Mutating an antibody Fv against a Spirochaetota anti-sigma factor antagonist

The target is the anti-sigma factor antagonist from Spirochaetota: MEYHIEERKDVIIIYCQERLDINSSWSLEEEVMEKIDKNFKYFVFEFTNTQYISSSGIRVIVSTHNKLKSRGGALYLANPSDSVRVILKLVELEGILNIVDSLETALNAINEKRK

The starting Fv, numbered sequentially along each chain: VH: QVQLQESGPGLVAPSQSLSITCTVSGFSLKDYAVNWVRQPPGKGLEWLGMIDEEGNTIYNSALKSRLSISKDNSKSQVFLKMNSLHTDDTARYYCARGHFLGMDYWGQGTTVTVSS VL: DIVLTQSPASLSASVGETVTITCRASGNIWGLVAWYQQKQGKSPQLLVYYATRLKDGVPSRFSGSGSGTQYSLKINSLQPDDFGSYYCQHDDFESTFGGGTKLEIK

Predicted starting complex, target first:
């Protein structure tokens, strides 16, 4: 399963699929690990097209968040739908994860964090 | 309010199949995953598998050739089937509601004895 | 696959003492650890998830900590009701439990 991935300088932007099910979550984790191994530490998961996140997808998001935080980086979740926000609230992660309303907000926040 | 209850056969002969039903109340199977866990007498907990909100399953890789998990959302039931039973499969079998990063509500468990 | 090793396998302690149970993972598990208490003859009960978060209703004398491959459950000021078995657990697509720690009250 392939993800659309954009690299803007030191930021990796991953455009997530309509469903983060078990299979797409494994693929997401593989892409993240590959970029972390290349020393990227700023990521955006772009959720514009995402309507569902499974428990496996939540675990990849949390694992990625913690990996990046431990390296002085950050993960941002951009453009979550109402259904994705309900899932994130249900699992009590809204206050921990960096959720933003646009890709540009995520990129601006990363720029501020580097200052 | 949240409850899970297992119902199983009690005694089963080796080489036969085990079927256990988990009946849930106080929550929807559309919103939560359900896990199956067993515990042999005097031993620790062993995770068997789970079925997620959409009906996708993950199994313990050591047992997956013998396991099948399914559910019926309209009946609020989750089903565990295990084939080719051995005496080593004697255990208390639990279903547990998956809450993110944990299993927050457990059934009482049902004991299955595999004996000739 | 991740293997969880709990230590000690058993311990005895008096009411009022503080004990620590450890869970060592064979690889980094990034804080994705839960802790369960199982009293004799009862079902397991979730105590801690995400390494440090107490489930609602769990007394504050329980605490979870750790990072990387090393995680701990600490029980301050042991009460008679705390005896039983304790398990750590990790999820990464598959779930796995530690071998358990039996806590006996002297």
């Amino acid at each position: 399963m392939e993800y659309h991935i954009e690299e803007r300088k030191d930021v990796i932007i991953i455009y997530c699929q309509e469903r983060l099910d078990i299979n797409s979550s494994w693929s997401l984790e593989e892409e993240v690990m590959e970029k972390i191994d290349k020393n990227f530490k700023y990521f955006v998961f772009e959720f514009t097209n995402t309507q569902y996140i499974s428990s496996s997808g939540i675990r990849v998001i949390v694992s990625t968040h913690n990996k990046l935080k431990s390296r002085g980086g950050a993960l941002y979740l951009a453009n979550p739908s109402d259904s994705v926000r309900v899932i994130l609230k249900l699992v009590e992660l809204e206050g921990i994860l960096n959720i933003v309303d646009s890709l540009e907000t995520a990129l601006n926040a990363i720029n501020e964090k580097r200052k | 309010q949240v409850q899970l209850q297992e119902s199983g056969p009690g005694l089963v002969a080796p080489s036969q199949s085990l079927s256990i039903t988990c009946t849930v109340s106080g929550f929807s199977l559309k919103d939560y995953a359900v896990n199956w866990v067993r515990q042999p007498p005097g031993k620790g907990l062993e995770w068997l598998g789970m079925i997620d909100e959409e009906g996708n399953t993950i199994y313990n890789s050591a047992l997956k050739s013998r396991l099948s998990i399914s559910k019926d959302n309209s009946k609020s039931q989750v089903f565990l089937k295990m084939n080719s039973l051995h005496t080593d499969d004697t255990a208390r079998y639990y279903c547990a509601r998956g809450h993110f990063l944990g299993m927050d509500y457990w059934g009482q468990g049902t004991t299955v004895t595999v004996s000739s | 696959d991740i293997v969880l090793t709990q230590s000690p396998a058993s311990l005895s302690a008096s009411v009022g003492e503080t004990v620590t149970i450890t869970c060592r993972a064979s690889g980094n598990i990034w804080g994705l650890v839960a802790w369960y208490q199982q009293k004799q003859g009862k079902s397991p009960q979730l105590l801690v998830y995400y390494a440090t978060r107490l489930k609602d209703g769990v007394p504050s004398r329980f605490s979870g900590s750790g990072s990387g491959t090393q995680y701990s459950l600490k029980i301050n000021s042991l009460q008679p009701d705390d005896f039983g078995s304790y398990y750590c657990q990790h999820d990464d697509f598959e779930s796995t439990f530690g071998g358990g720690t039996k806590l006996e009250i002297k």

All structures and binding outcomes here are computed by a model, and none has been measured.

The first step is L:p.Phe93Val in CDR-L3 (H: and L: mark the binder's heavy and light chains; target residues have no prefix). The phenylalanine rests against Ser25, Trp26, Ser56 and Val60. Predicted affinity is far lower. The mutant cannot be placed reliably on the target, so one can only guess that valine is too short to replace the ring.

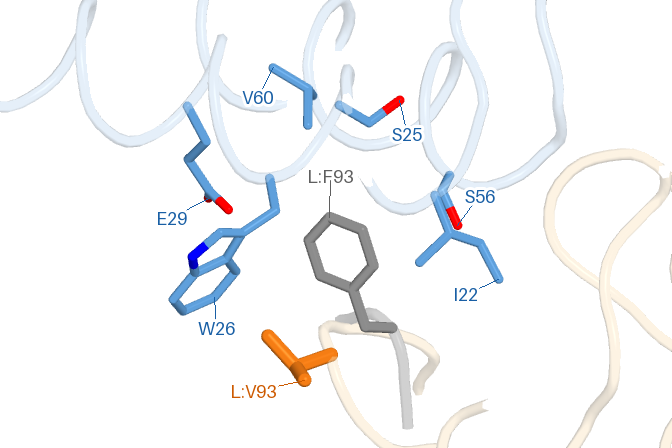
L:p.Phe93Val near Ser25, Trp26, Ser56 and Val60, with the old side chain gray, the new one orange and target residues blue. Each close-up shows one of several predicted models, with close polar atoms joined by dashes; some don't hold up in repeat predictions, and the text doesn't count them.

Next, L:p.Phe93Asn replaces the same ring beside Trp26. It ranks worse than the baseline, the best design so far. Asparagine touches and hydrogen bonds to Trp26, which apparently does not repay losing Ser25, Ser56 and Val60.

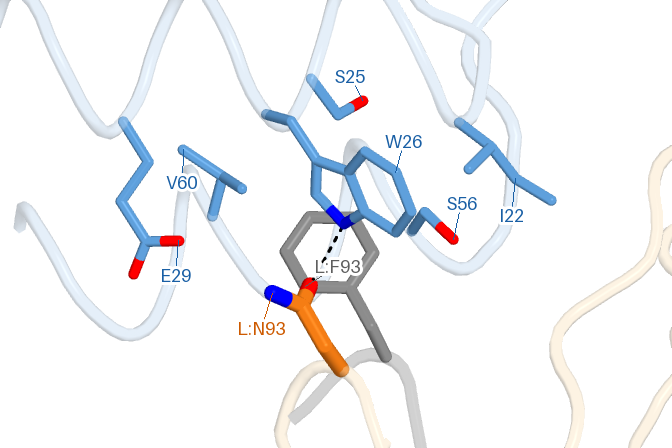
L:p.Phe93Asn with Ser25, Trp26, Ser56 and Val60.

Step three combines H:p.Asn56Phe, L:p.Tyr50His, L:p.Arg53Tyr and L:p.Phe93Ser. Besides the ring at Trp26, this alters H:Asn56, which touches Ile22, and two CDR-L2 residues. L:Tyr50 contacts Val62 and Ile96 and hydrogen bonds to Asn66, while L:Arg53 touches Ile96 and bonds to the Glu92 backbone. The set is expected to reduce affinity. H:Phe56 keeps Ile22, but L:His50 loses Ile96, L:Tyr53 loses the backbone bond and L:Ser93 has no lasting contact. Any of these losses could contribute.

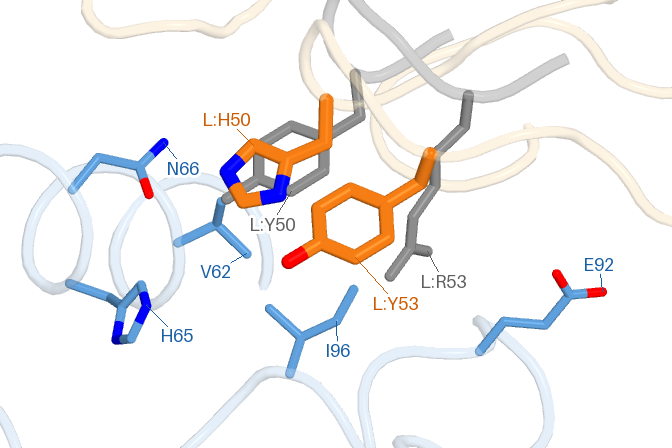
L:p.Tyr50His and L:p.Arg53Tyr near Val62, Asn66, Glu92 and Ile96.

L:p.Arg53Ala alone removes the side chain that reaches Glu92 and Ile96. It is predicted to be tolerated, ranking about level, and is not kept. Alanine makes no steady contact, and H:Phe100 trades Val62 and Leu93 for Ser55. The arginine's interactions seem to be worth little on balance.

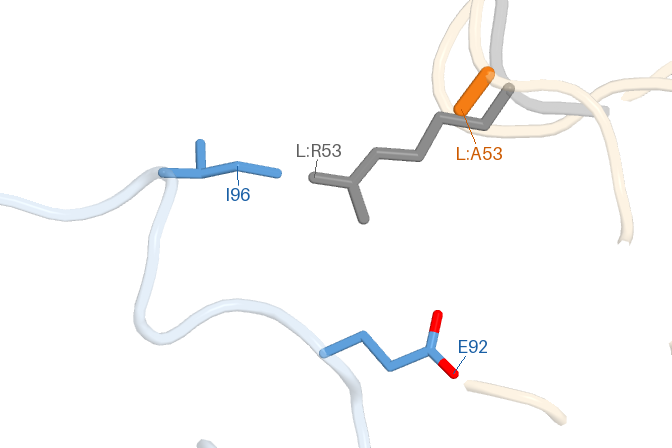
L:p.Arg53Ala beside Glu92 and Ile96.

Step five pairs H:p.Asp52Asn with H:p.Glu54Asp in CDR-H2. H:Asp52 only grazes Ile22 and Ser54, while H:Glu54 forms a salt bridge with Arg19 and lies against Tyr52. Predicted affinity is lower. H:Asn52 settles on Ile22, and H:Asp54 keeps both partners but sits near the acidic Asp21. Repulsion there, or the lost charge at H:52, may be responsible.

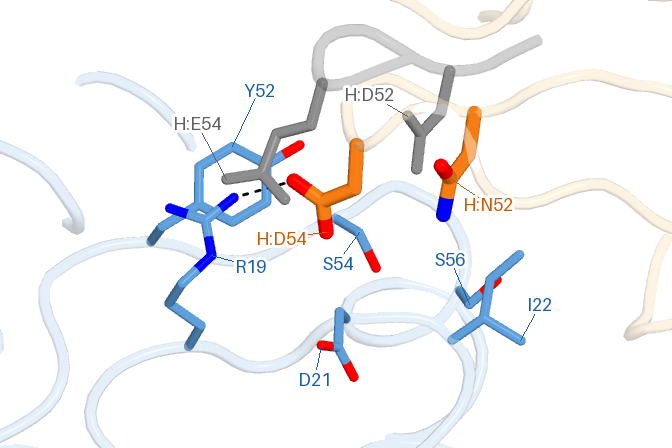
H:p.Glu54Asp and H:p.Asp52Asn among Arg19, Asp21, Ile22 and Tyr52.

With L:p.Phe93Arg, a long cationic side chain replaces the ring touching Ser25, Trp26, Ser56 and Val60. This is expected to enhance affinity and becomes the baseline. Arginine still lies against Trp26 and adds salt bridges to Glu29 and Glu30. Reaching these acids, which asparagine does not do, probably makes the difference. H:Ile58 also gains contact with Trp26.

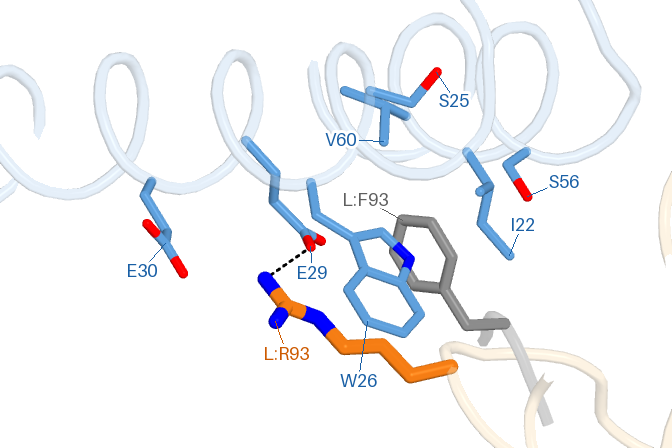
L:p.Phe93Arg with Trp26, Glu29 and Glu30.

Step seven brings H:p.Asp52Ile, H:p.Glu54Gln, H:p.Asn56Ser and H:p.Phe100Ala. In this baseline H:Asp52 and H:Asn56 touch Ile22, H:Glu54 pairs with Arg19 close to Asp21, and H:Phe100 in CDR-H3 contacts Ile58 and Val91, with a backbone bond to Arg59. The combination is predicted to be harmful. The Ile22 contacts survive, but H:Gln54 touches Asp21 and Tyr52 without a salt bridge, and H:Ala100 retains only Ile58. Lost charge and lost hydrophobic bulk are both plausible causes.

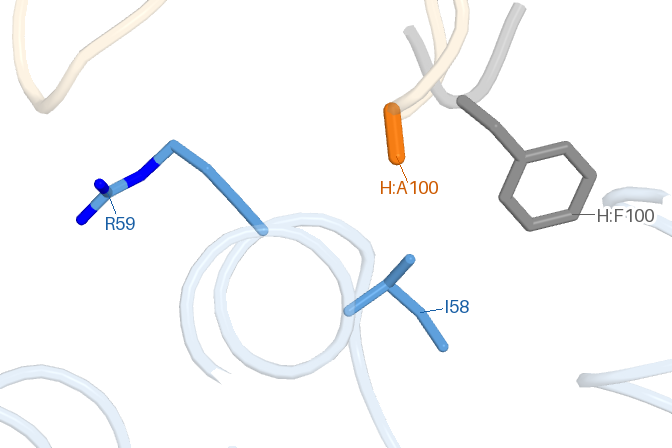
H:p.Phe100Ala near Ile58 and Arg59, with the old binder laid onto the new pose.

H:p.Asp52Leu changes only the aspartate against Ile22. It ranks far worse. No trustworthy bound arrangement emerges, so contacts cannot explain the drop, though it suggests that a hydrophobic neighbor does not make this a hydrophobic site.

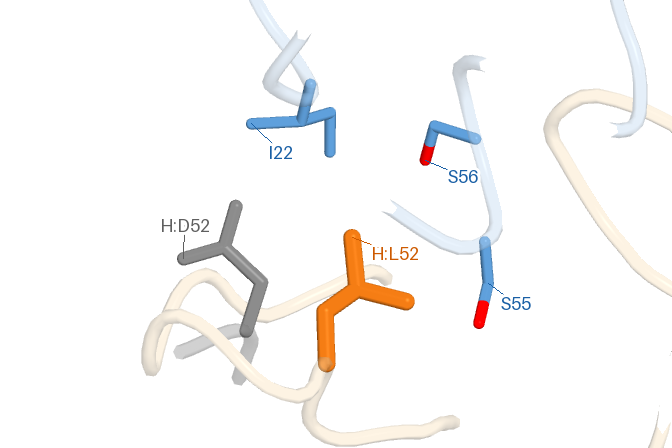
H:p.Asp52Leu beside Ile22, Ser55 and Ser56.

Step nine joins H:p.Asp52Glu, again beside Ile22, with L:p.Trp30Tyr in CDR-L1, where tryptophan lies on Asn66 and Lys67 and bonds to Asn66 through its backbone. Predicted affinity is higher, and both mutations are carried forward. H:Glu52 touches Asp21 and Ile22 and hydrogen bonds to Ser54 and the Ile22 backbone, while neighboring H:Glu53 gains a bond to the Ser55 backbone. L:Tyr30 keeps the old contacts and adds Ser70. Glutamate's extra reach is an appealing explanation, but either mutation could be responsible.

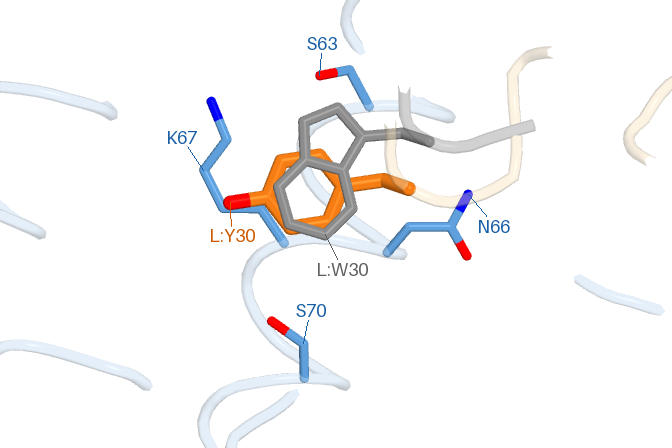
L:p.Trp30Tyr with Ser63, Asn66, Lys67 and Ser70.

Then come H:p.Tyr32Val, H:p.Glu53Tyr, H:p.Leu101Val and L:p.Tyr50Trp. H:Tyr32 skims Leu90, and H:Leu101 skims Val62 and Leu93. H:Glu53 touches Ser54 and bonds to Ser55, and L:Tyr50 engages Val62, Asn66 and Ile96. Together the mutations are predicted to be severely damaging. The Fv shifts, putting H:Tyr53 at Arg19 and L:Trp50 on Ile58 and Val91, with the valines touching little or nothing. Losing the Ser55 bonds may help dislodge it, though no mutation is isolated.

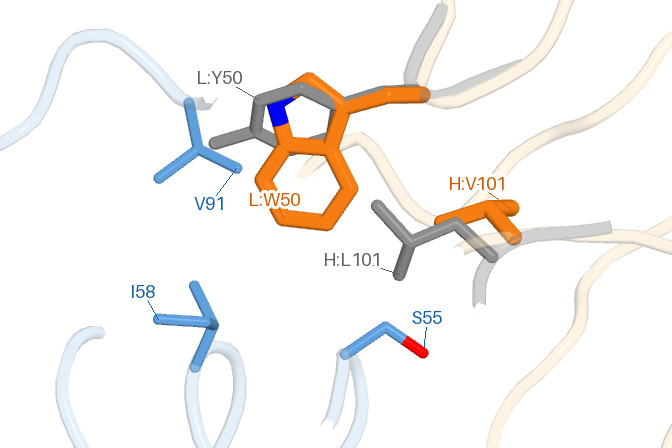
L:p.Tyr50Trp and H:p.Leu101Val near Ser55, Ile58 and Val91, with the old binder laid onto the new pose.

Step eleven applies L:p.Tyr50Trp alone to the tyrosine at Val62, Asn66 and Ile96. Predicted affinity is about unchanged, and the baseline stays. Tryptophan covers the same residues plus Leu93 but lacks the Asn66 hydrogen bond, perhaps an even trade. By itself, it does not account for the previous drop.

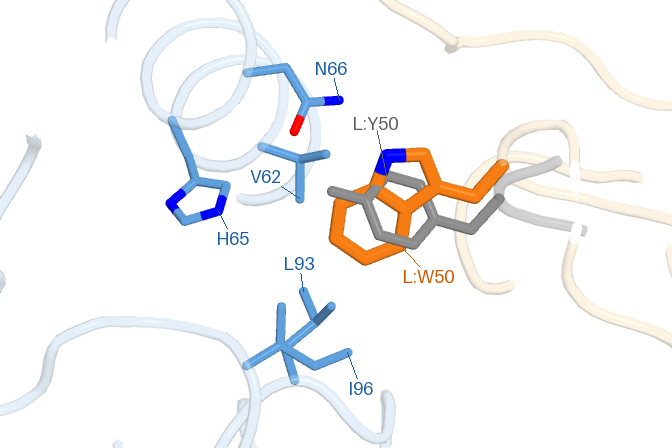
L:p.Tyr50Trp among Val62, Asn66, Leu93 and Ile96.

H:p.Asn56Leu and L:p.Arg93His next replace the asparagine on Ile22 and the arginine at Trp26, Glu29 and Glu30. The pair is predicted to be harmless, but brings no clear gain and is dropped. H:Leu56 touches Asp21 and Ile22, while L:His93 keeps Trp26 and hydrogen bonds to Glu29. A polar link to Glu29 may be able to stand in for the salt bridges, unless the two mutations offset each other.

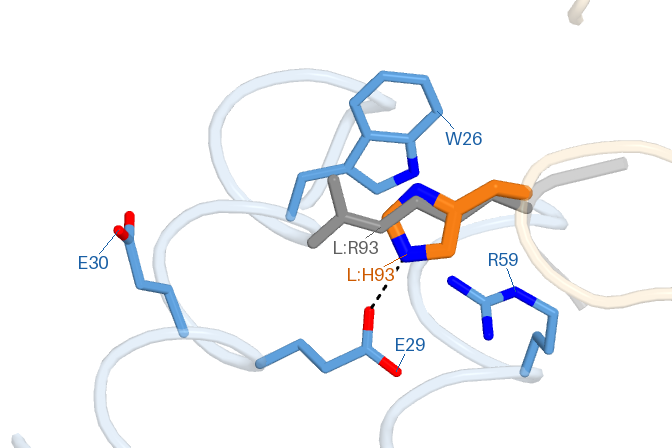
L:p.Arg93His with Trp26, Glu29, Glu30 and Arg59.

L:p.Tyr49Arg alters a framework tyrosine that hydrogen bonds to Glu92. It is expected to reduce affinity. Despite its complementary charge, arginine only brushes Val91 and Glu92, and adjacent L:Tyr50 exchanges Asn66 and Ile96 for Val91 and Leu93. A well-placed hydroxyl seems more useful here than a nearby positive charge.

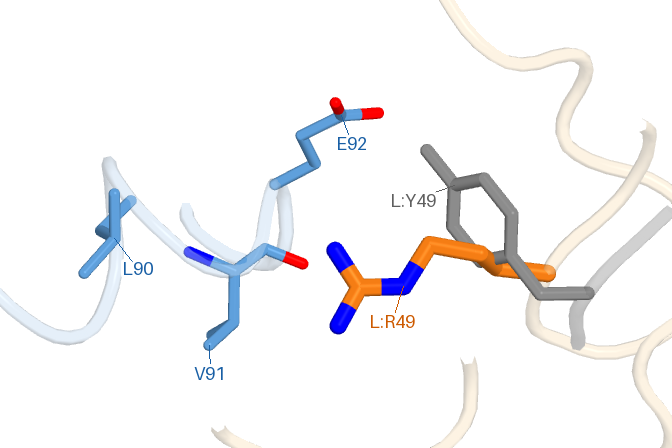
L:p.Tyr49Arg near Leu90, Val91 and Glu92.

Step fourteen, H:p.Glu52Leu, swaps out the carboxylate bonded to Ser54 and the Ile22 backbone. Predicted affinity is much lower. Leucine touches only Ile22, while H:Glu54 loses Tyr52 and H:Ile58 loses Trp26. Leucine has now fared badly against both acids, suggesting that a carboxylate here helps seat CDR-H2.

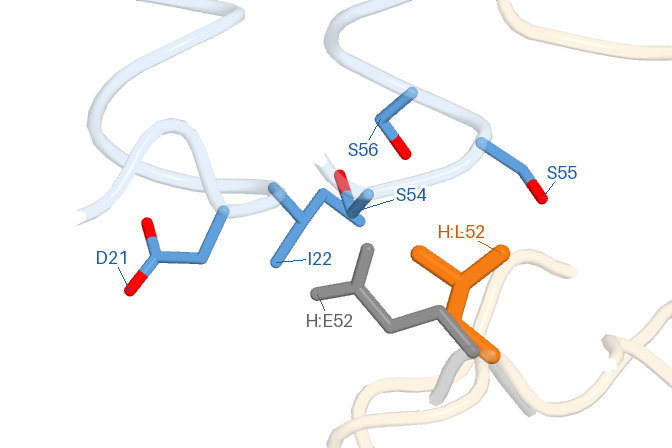
H:p.Glu52Leu beside Asp21, Ile22 and Ser54.

H:p.Glu53His and L:p.Tyr49Met change the hydrogen-bonding partners of Ser55 and Glu92, respectively. This design ranks far worse. H:His53 touches Ser54 but bonds to Tyr52 instead, and L:Met49 hardly reaches Glu92. The lost bonds are likely causes, consistent with earlier steps at both positions, though their shares are unknown.

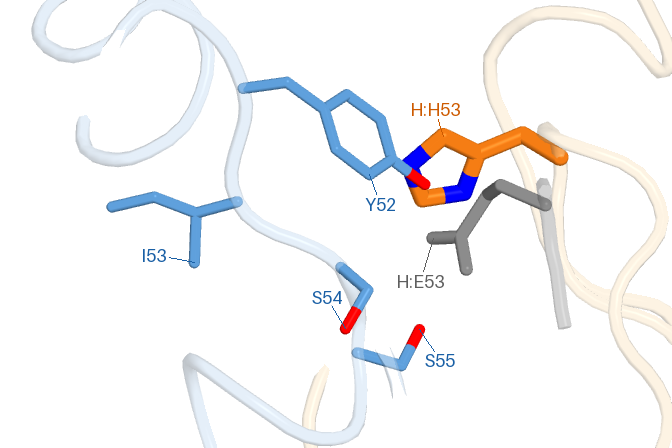
H:p.Glu53His with Tyr52, Ile53, Ser54 and Ser55.

H:p.Asn56Gly removes the side chain resting on Ile22. It is predicted to be advantageous and joins the baseline. Glycine scarcely meets Ile22, and L:Leu32 loses Val62, so the contacts do not explain the gain. Glycine's backbone freedom may let the loop adopt a more comfortable shape.

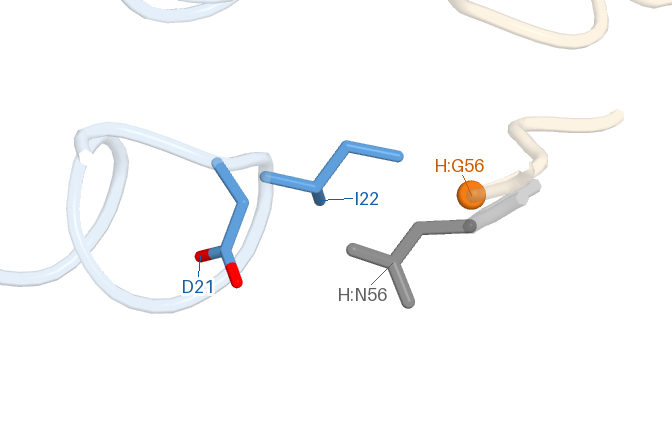
H:p.Asn56Gly near Asp21 and Ile22.

Step seventeen combines H:p.Glu54Asp, H:p.Gly102Ala, L:p.Lys55Ala and L:p.Asp91Trp. H:Glu54 engages Arg19 and Tyr52, L:Asp91 only grazes Arg59, and the other two make no lasting contact. The set is predicted to be helpful and is kept. L:Trp91 lies against Ser55, Ser56 and Arg59. H:Asp54 keeps its partners and adds a backbone bond to Tyr52, although it is close to Asp21. Neither alanine holds a target contact, but H:His99 gains a bond to Glu92. The tryptophan's broad surface may contribute, but nothing isolates it, and H:Asp54 has now appeared in both a worse and a better combination.

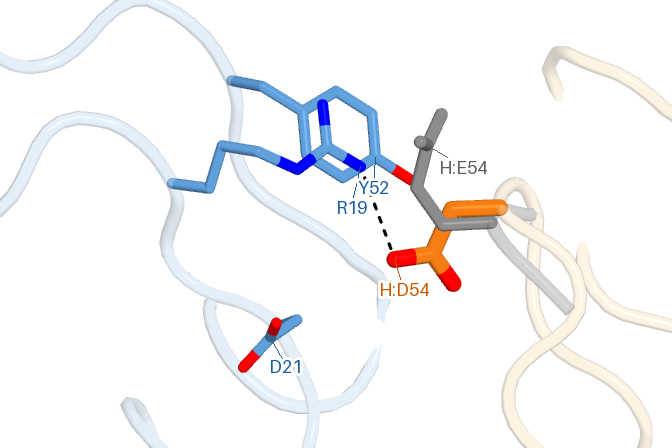
H:p.Glu54Asp with Arg19, Asp21 and Tyr52.

This is the best design overall, with predicted affinity far higher than at the start. It carries H:p.Asp52Glu, H:p.Glu54Asp, H:p.Asn56Gly, H:p.Gly102Ala, L:p.Trp30Tyr, L:p.Lys55Ala, L:p.Asp91Trp and L:p.Phe93Arg.

Its sequence is: VH: QVQLQESGPGLVAPSQSLSITCTVSGFSLKDYAVNWVRQPPGKGLEWLGMIEEDGGTIYNSALKSRLSISKDNSKSQVFLKMNSLHTDDTARYYCARGHFLAMDYWGQGTTVTVSS VL: DIVLTQSPASLSASVGETVTITCRASGNIYGLVAWYQQKQGKSPQLLVYYATRLADGVPSRFSGSGSGTQYSLKINSLQPDDFGSYYCQHWDRESTFGGGTKLEIK

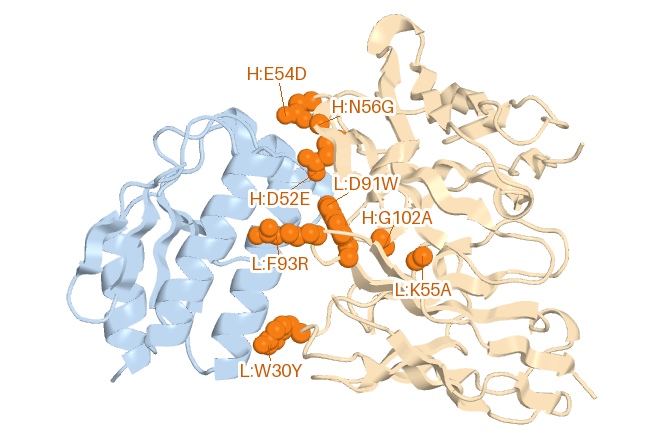
The whole final complex, with the target pale blue, the binder pale orange and side chains that differ from the start as orange spheres.

For this target, the predictions favor an acidic CDR-H2: glutamate at H:52 and H:53 to hydrogen bond with Ser54 through Ser56, an acid at H:54 facing Arg19, and glycine at H:56. At L:93 they favor a side chain that both covers Trp26 and reaches Glu29, with arginine best supported and histidine a possible alternative. They also favor tyrosine at L:49 for Glu92.

Aromatic and aliphatic side chains supply much of the remaining modelled interface. L:Tyr30 and L:Tyr50 meet Asn66, L:Trp91 and H:Leu101 lie on Arg59, and H:Phe100 contacts Leu93 and Ile96, though their individual worth is less certain. There is room for tryptophan at L:50 and alanine at L:53. The predictions argue against leucine at H:52, small residues at L:93, arginine at L:49, and combinations that give up the bonds between H:Glu53 and Ser55.